An arginine on a helix of the target, an EthD domain-containing protein from Agaricomycetes, stands out at a binding site otherwise rich in aromatic and aliphatic side chains. The binder is a 116-residue nanobody. All structures and effects described here come from modelling, and none has been checked by experiment.

Target sequence: MTIRLLCFIKRLPGVSFEDFDHHWKNTHGRLVMTLSPIVEGRIKYIQLHCNAQSNALLQSATLPVMAYDGIAEFHAETVEEVLEMFGSKEYQEKVAFDEAALGFDRMAVQVMVGESHIPEPATK

Starting binder: EVQLVESGGGLVQAGGSLRLFCAASGFSVSDYLMAWLRQAPGKRREWVALIFVDGRTEYADSVKDRFTISRDNAKNTVSLQMNSLKPEDTAIYFCARILGPLIDLWGQGTQVTVSS

A model of the two together, with the target as the first chain:
């Protein structure tokens, strides 16, 4: 059974969404993809990027839209595997230095861990 | 069992200096990206200084050339030397352990007050 660790990400004030989104997708995310647990398939990394047009539509309808710019998802067998990767020397050397250039607000990060379940239709 | 404890805060005149200390227990400061952050009254918390596992350091523009983050692996401490202090530096200062995109451990903070 695979757990999903979701990191809700917000950019720092003064960072445009376009610059944050582009750097995250094209530079930062590619550095993350070089980490051994991910290369070896023990951890799967997925980025959810906010759709600015759709979120603006919901806001204009006064719906409660979260003020995050995206979600970094990590799928693994255990939470401990993800945390070990985060604390690893490899992460520090390959990924951590780019976090300043990405411009995300580490103080605003929130985390949730869950497991996917796809229910079946009722049969009666 | 894992803990960060800050000390060294206090009241100081503008232009003065303070040295903050962060004692870690339950883990080695040499294995993690460590940080100092601060929160001024009515403001959001902000990054002040970072020290990477390989010893590189980074500073917020507002403190560059005035503050120095360092690590003592034998004593398992991180410190922040603050020189040429300004009233704008008045804040609660926090030591933090960084775990990837997360801050997973905080100290209680130590108050620094810079009088004009």
């Amino acid at each position: 059974m695979t757990i999903r660790l979701l990191c809700f990400i917000k950019r720092l004030p003064g960072v445009s969404f376009e610059d944050f989104d582009h750097h995250w997708k094209n530079t930062h995310g590619r550095l993350v993809m070089t980490l051994s647990p991910i290369v070896e398939g023990r951890i799967k990394y997925i980025q959810l990027h906010c759709n600015a047009q759709s979120n603006a539509l919901l806001q204009s309808a006064t719906l409660p839209v979260m003020a995050y710019d995206g979600i970094a998802e990590f799928h693994a067998e255990t939470v401990e595997e993800v945390l070990e990767m985060f604390g690893s020397k490899e992460y520090q050397e390959k990924v951590a230095f780019d976090e300043a250039a990405l411009g995300f607000d580490r103080m605003a990060v929130q985390v949730m861990v869950g497991e996917s379940h796809i229910p079946e239709p009722a049969t009666k | 069992e894992v803990q960060l404890v800050e000390s060294g805060g206090g009241l100081v005149q503008a232009g003065g200096s303070l040295r903050l200390f962060c004692a870690a227990s339950g883990f080695s400061v040499s294995d993690y990206l460590m940080a100092w952050l601060r929160q001024a009254p009515g403001k959001r918390r902000e990054w002040v200084a970072l020290i990477f596992v390989d010893g590189r350091t980074e500073y917020a523009d507002s403190v560059k050339d005035r503050f120095t983050i360092s690590r003592d692996n034998a004593k398992n401490t991180v410190s922040l030397q603050m020189n040429s202090l300004k009233p704008e530096d008045t804040a609660i200062y926090f030591c933090a352990r960084i775990l990837g995109p997360l801050i997973d451990l905080w100290g209680q903070g130590t108050q620094v007050t810079v009088s004009s």

Numbering is sequential along each chain and follows no antibody scheme. Initially, the binder's CDR3 meets target L83, F86, F104, R106 and V111, its CDR2 meets target Q92, A96 and F97, and its framework covers target M107. Each step applies replacements to the incumbent, the best design so far, and is compared with it. Every replaced residue belongs to the binder.

## Step 1: CDR1 and CDR2

The variant carries D31N, L33I, F52Y and V53T, and its predicted affinity rises above that of the starting design. Position 31 trades a slight contact with target G87 for a hydrogen bond involving the backbone with target Q92. T53 also hydrogen-bonds to Q92, where valine only rested against it. Y52 keeps target F97 but leaves A96, and position 33 remains marginal. Polar partners for the glutamine plausibly help, although no replacement is isolated. All four are carried forward.

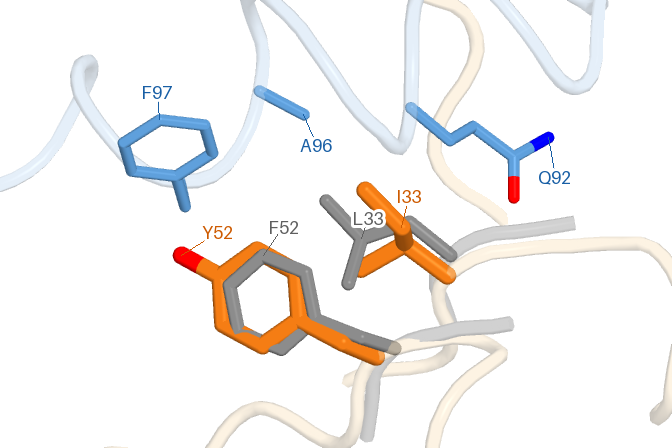
F52Y and L33I near target Q92, A96 and F97, with old side chains in gray, new ones in orange and target residues in blue. The close-ups each come from a single predicted structure, whose polar contacts are dashed; some don't hold up in repeat predictions, and the text doesn't count them.

## Step 2: CDR3

The binder is changed by L99F, G100A, L102S and I103W, and predicted binding is severely impaired. The variant cannot be placed reliably on the target. In the incumbent, L99, L102 and I103 lie against target L83, F86, V111 and R106, while the G100 backbone hydrogen-bonds to F86 and R106. Changing so many shapes at once probably spoils the loop's fit.

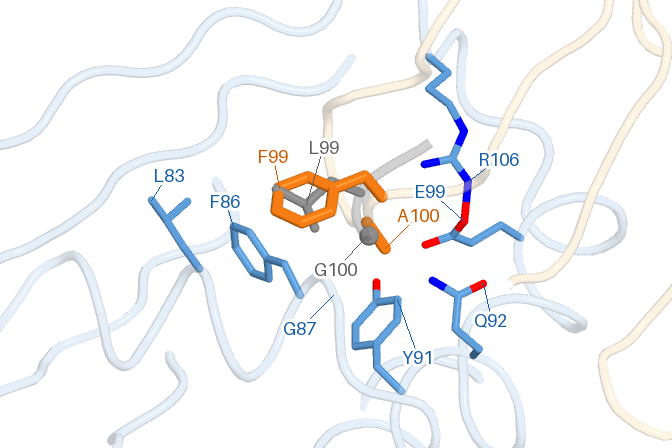
L99F and G100A with target L83, F86 and R106.

## Step 3: CDR1 and CDR3

For I33T and L99D, the computed binding outlook is strongly negative. Again, no dependable pose emerges. I33 only grazes target Q92 and A96, whereas L99 covers target L83 and F86. A carboxylate is costly to bury against such nonpolar side chains, which makes L99D the likelier cause.

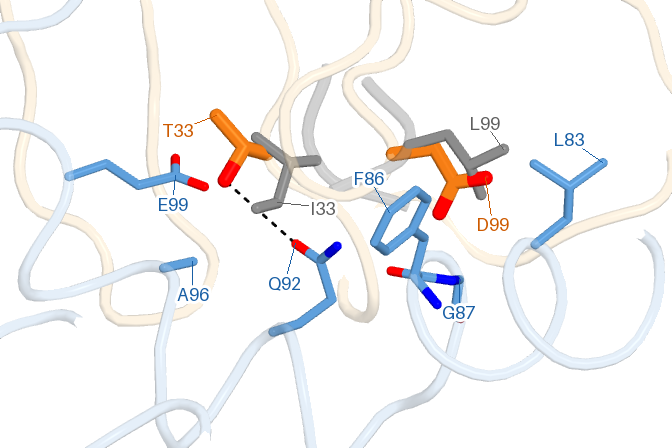
L99D and I33T with target L83, F86, Q92 and A96.

## Step 4: CDR1 and CDR2

The Y32L and L50R variant is predicted to associate more readily than the incumbent. Where tyrosine brushed target Q92, L32 settles against target G87, whose lack of a side chain allows a close approach. T53 gains packing against Q92, while N31 loses its hydrogen bond there. R50 brings a positive charge near target R106, which the leucine hardly reached. That pairing is normally repulsive, so the contacts explain the gain only in part. Both replacements enter the incumbent.

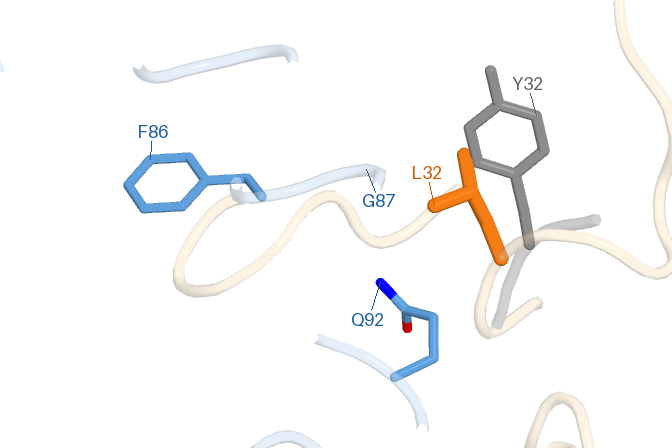
Y32L with target F86, G87 and Q92.

## Step 5: CDR1 and CDR3

With L32Y, I33A, G100L and L102G, the modelled interaction is badly undermined. No reliable arrangement is found. The replacements affect L32's contact with target G87, the G100 hydrogen bond to target R106, and L102's contacts with target F86 and V111. Tyrosine at 32 was compatible with a defined pose earlier, so suspicion falls mainly on CDR3.

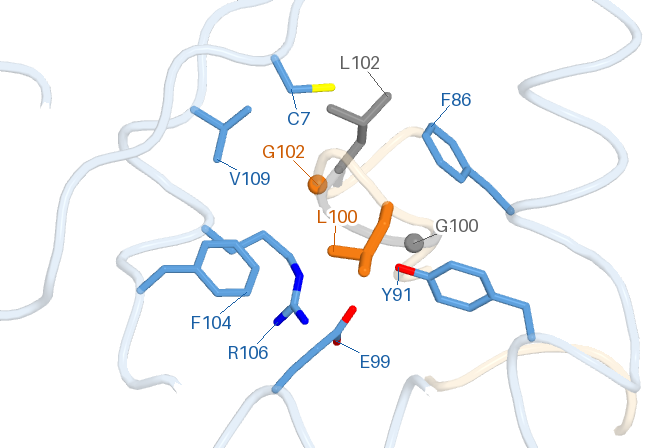
G100L and L102G, laid onto the earlier design's pose, with target F86, F104, R106 and V109.

## Step 6: CDR2 and CDR3

The variant carries Y52W, R56K, I98N and G100V, and its predicted affinity falls far below the incumbent's. Its position on the target is unresolved. Before replacement, Y52 and R56 lean on target F97, and I98 and G100 engage target R106, so two regions are disturbed together. Branched valine may be unable to adopt the backbone shape that glycine allows.

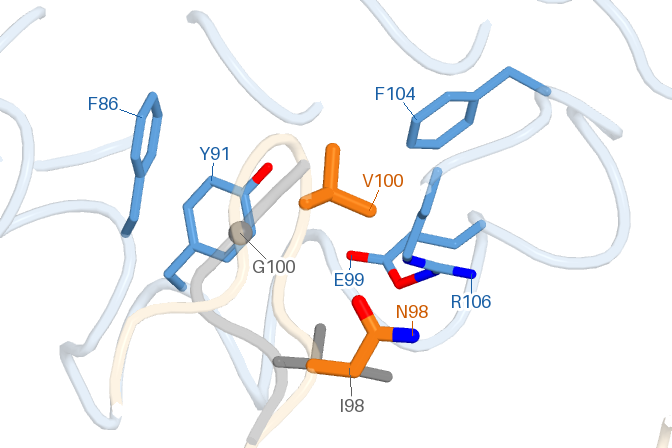
G100V and I98N with target F86, F104 and R106.

## Step 7: CDR1 and CDR2

The binder is changed by I33L and Y52G, and the expected result is weaker binding. Without its ring, position 52 scarcely reaches target F97, and L99 also loses target L83. Gains appear elsewhere: L33 hydrogen-bonds through the backbone with target Q92, G100 regains its bond to target F86, and L102 reaches target V109. These apparently fail to offset the lost packing.

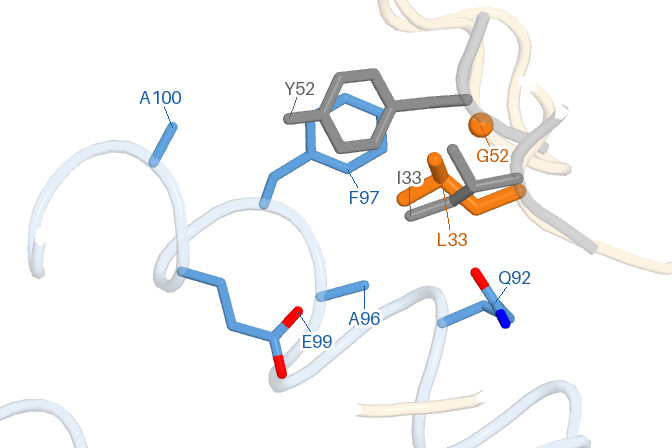
I33L and Y52G with target Q92, A96 and F97.

## Step 8: CDR2 and CDR3

For T53L and L102G, the predicted outlook is sharply unfavorable. L53 keeps target Q92 and adds K89, but G102 gives up target F86 and V111 for a faint contact with R106. L99 leaves target L83, and D54 leaves target F97. New contacts by I33, Y52 and P101 do not rescue the variant. Removing the leucine likely leaves nonpolar target surface uncovered.

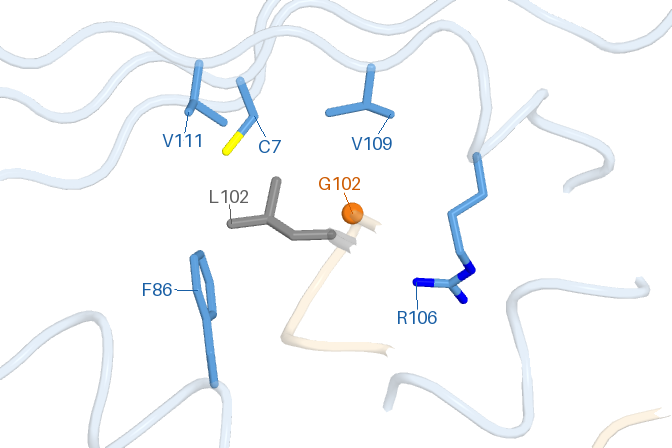
L102G with target F86, R106 and V111.

## Step 9: CDR2 and CDR3

The D54G and L99I variant is predicted to associate much less readily than the incumbent. Position 54 loses target F97 and has no consistent partner. I99 keeps target F86 but exchanges L83 for G87, and G100 recovers its backbone bond to F86. Leucine's shape may matter as well as its hydrophobicity, though the glycine at 54 could equally be responsible.

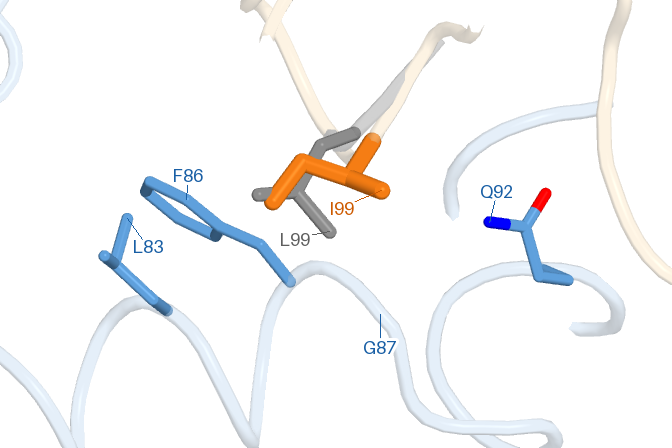
L99I with target L83, F86 and G87.

## Step 10: CDR1 and CDR2

With I33P and E58Q, the computed interaction is reinforced. Proline sits firmly against target Q92, which isoleucine only skimmed, and may also stiffen CDR1. Position 58 moves from the edge of target A100 onto F97, where a neutral amide should be easier to accommodate than a carboxylate. Y52 regains target A96, while D54 loses F97. The two replacements are carried forward, with their separate shares unknown.

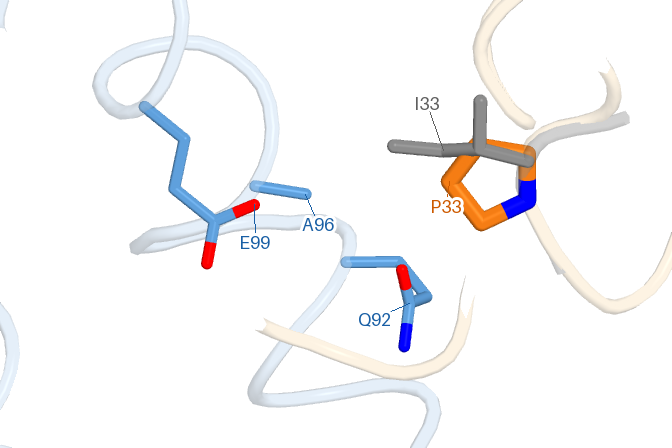
I33P with target Q92, A96 and E99.

## Step 11: CDR3

The variant carries G100L and L102G, and its predicted affinity drops steeply. No trustworthy pose remains to support the hydrogen bond from position 100 to target R106 or the contact from position 102 to target V111. This pair thus disrupts the model without the CDR1 changes of step 5. Since L102G retained a pose in step 8, the added bulk at 100 is the likelier reason for losing it.

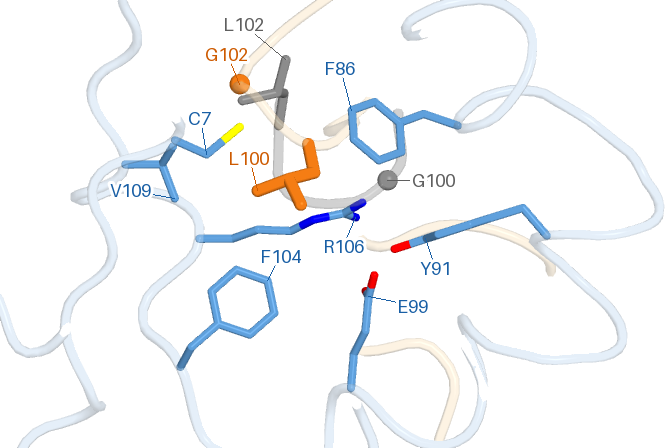
G100L and L102G with target F86, F104, R106 and V109.

## Step 12: CDR1 and CDR3

The binder is changed by N31D and P101R, and modelled binding suffers heavily. Position 31 is peripheral before and after. Proline lay against target F86 and F104, whereas R101 keeps F104, loses F86, reaches C7 and A72, and hydrogen-bonds to target H28 and Y45. The new bonds may not repay the burial of a charge and the loss of proline's constraint on the loop.

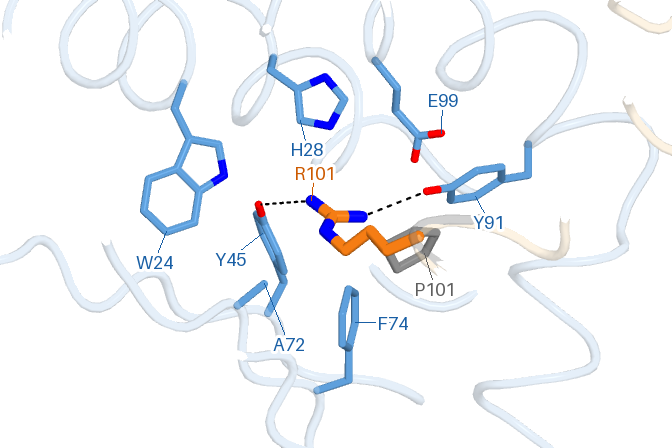
P101R with target H28, Y45 and A72.

## Step 13: CDR2 and CDR3

For R56Q and I98V, the predicted binding outlook is negative. Both positions keep their target partners, F97 and R106 respectively, but with shorter side chains. Q58 loses F97, and binder R44 approaches the like-charged target K10. Thinner packing and this repulsion could each contribute.

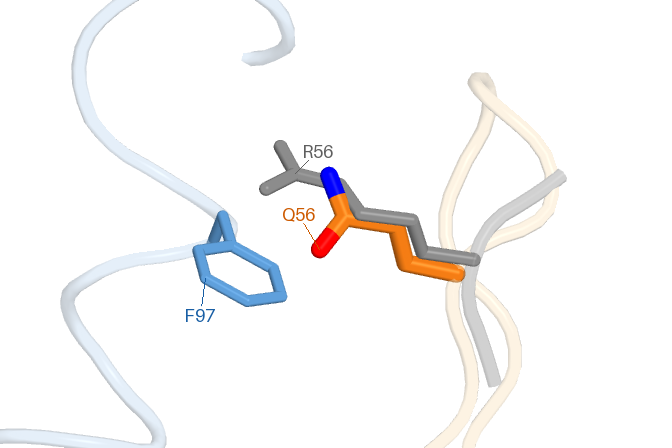
R56Q with target F97.

## Step 14: CDR2 and CDR3

The Y52S, Q58E, P101F and L102G variant is predicted to associate far less readily than the incumbent. S52 loses target A96 and F97, E58 retreats from F97 toward A100, and G102 loses V111. F101 leaves target F86 but reaches deep among C7, I9, A72, F74, F104 and V109, with a backbone hydrogen bond to R106. The ring suits that nonpolar pocket chemically, but the accompanying losses obscure any benefit.

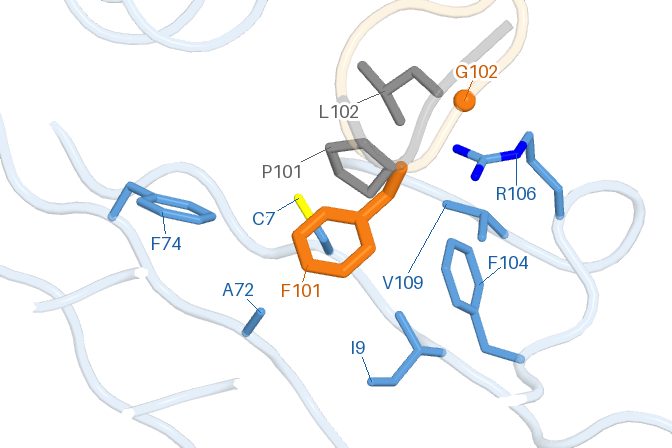
P101F and L102G with target C7, I9, F74, F104 and V109.

## Step 15: CDR2 and CDR3

With R50Y and I103E, the predicted interaction is greatly undermined. Y50 removes the like charge beside target R106 and makes little contact itself. E103 lies against R106, as isoleucine did, but forms no salt bridge. Q58 loses target F97, and framework W106 loses target M107. The seemingly better charge match may be outweighed by this lost packing.

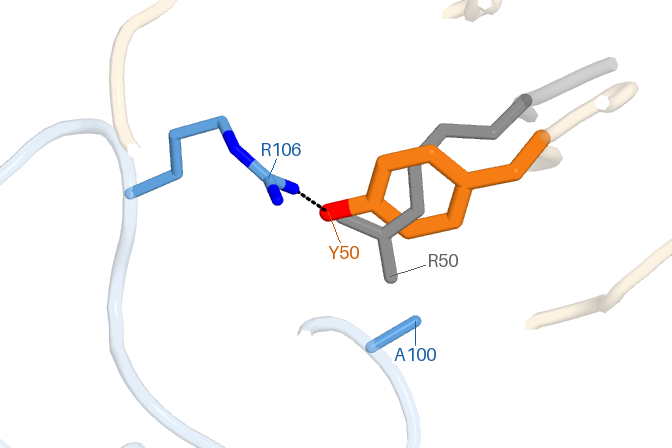
R50Y with target A100 and R106.

## Step 16: CDR1 and CDR3

The variant carries P33L and I103V, and its expected affinity is much lower than the incumbent's. L33 makes only glancing contact with target Q92 and R106, giving up proline's close fit to Q92. V103 still meets R106, with one carbon fewer. These modest contact changes do not fully explain so large a decline.

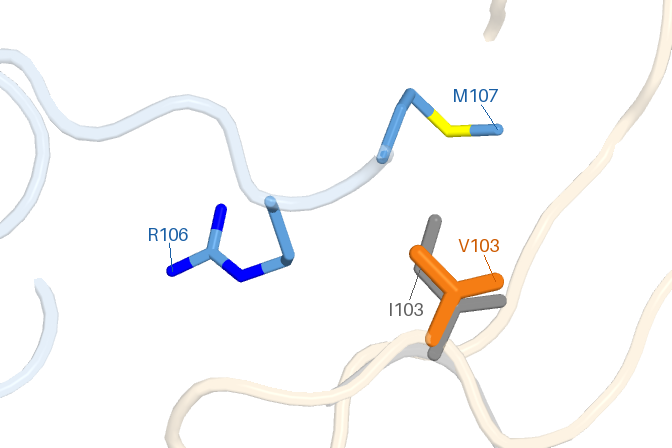
I103V with target R106 and M107.

## Step 17: CDR3

The binder is changed by G100T and I103M, and predicted binding is drastically impaired. No pose can be assigned with confidence. Both original residues engage target R106, G100 by a backbone hydrogen bond and I103 through its side chain. Every variant that adds a side chain at 100 loses its pose, suggesting that the loop needs glycine's small size or backbone freedom.

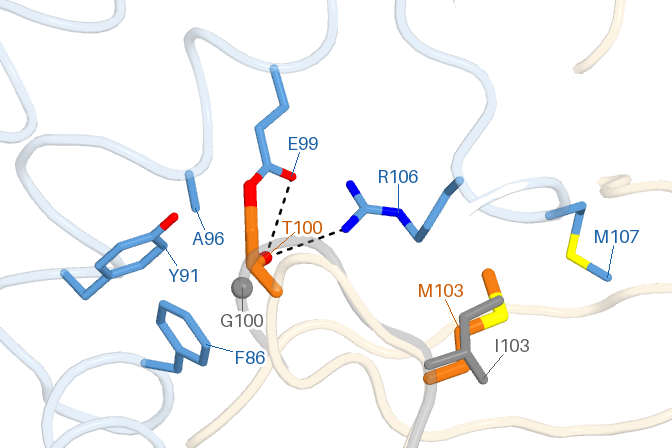
G100T and I103M with target F86, R106 and M107.

## The final design

The best design is the incumbent from step 10, with a confidently modelled interface and far better predicted binding than the start. It differs from the starting binder by D31N, Y32L, L33P, L50R, F52Y, V53T and E58Q.

Final binder: EVQLVESGGGLVQAGGSLRLFCAASGFSVSNLPMAWLRQAPGKRREWVARIYTDGRTQYADSVKDRFTISRDNAKNTVSLQMNSLKPEDTAIYFCARILGPLIDLWGQGTQVTVSS

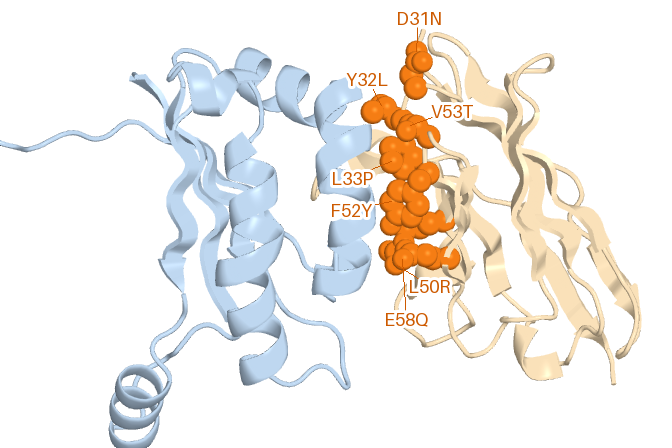
The whole final complex, with the target in pale blue, the binder in pale orange and side chains that differ from the start as orange spheres.

## What the target asks of a binder

The predictions favor keeping the starting CDR3: I98 and I103 against target R106, L99 on target L83 and F86, flexible G100 bonding to R106, P101 on target F86 and F104, and L102 on target V111. Framework L37, R45 and W106 cover target M107 and are never varied.

The predicted gains come from CDR1 and CDR2. They favor leucine at 32 against target G87, compact P33 and T53 against target Q92, and an aromatic ring at 52, with R56 and neutral Q58, around target F97. R50 is tolerated beside target R106, but its own benefit is unproven.

The predictions disfavor any tested side chain at 100, charged residues at 99, 101 or 103, and stripping the side chain from 52 or 102. Even conservative CDR3 replacements occur only in variants predicted to bind less well. Because every step combines replacements, these preferences for individual positions remain inferences.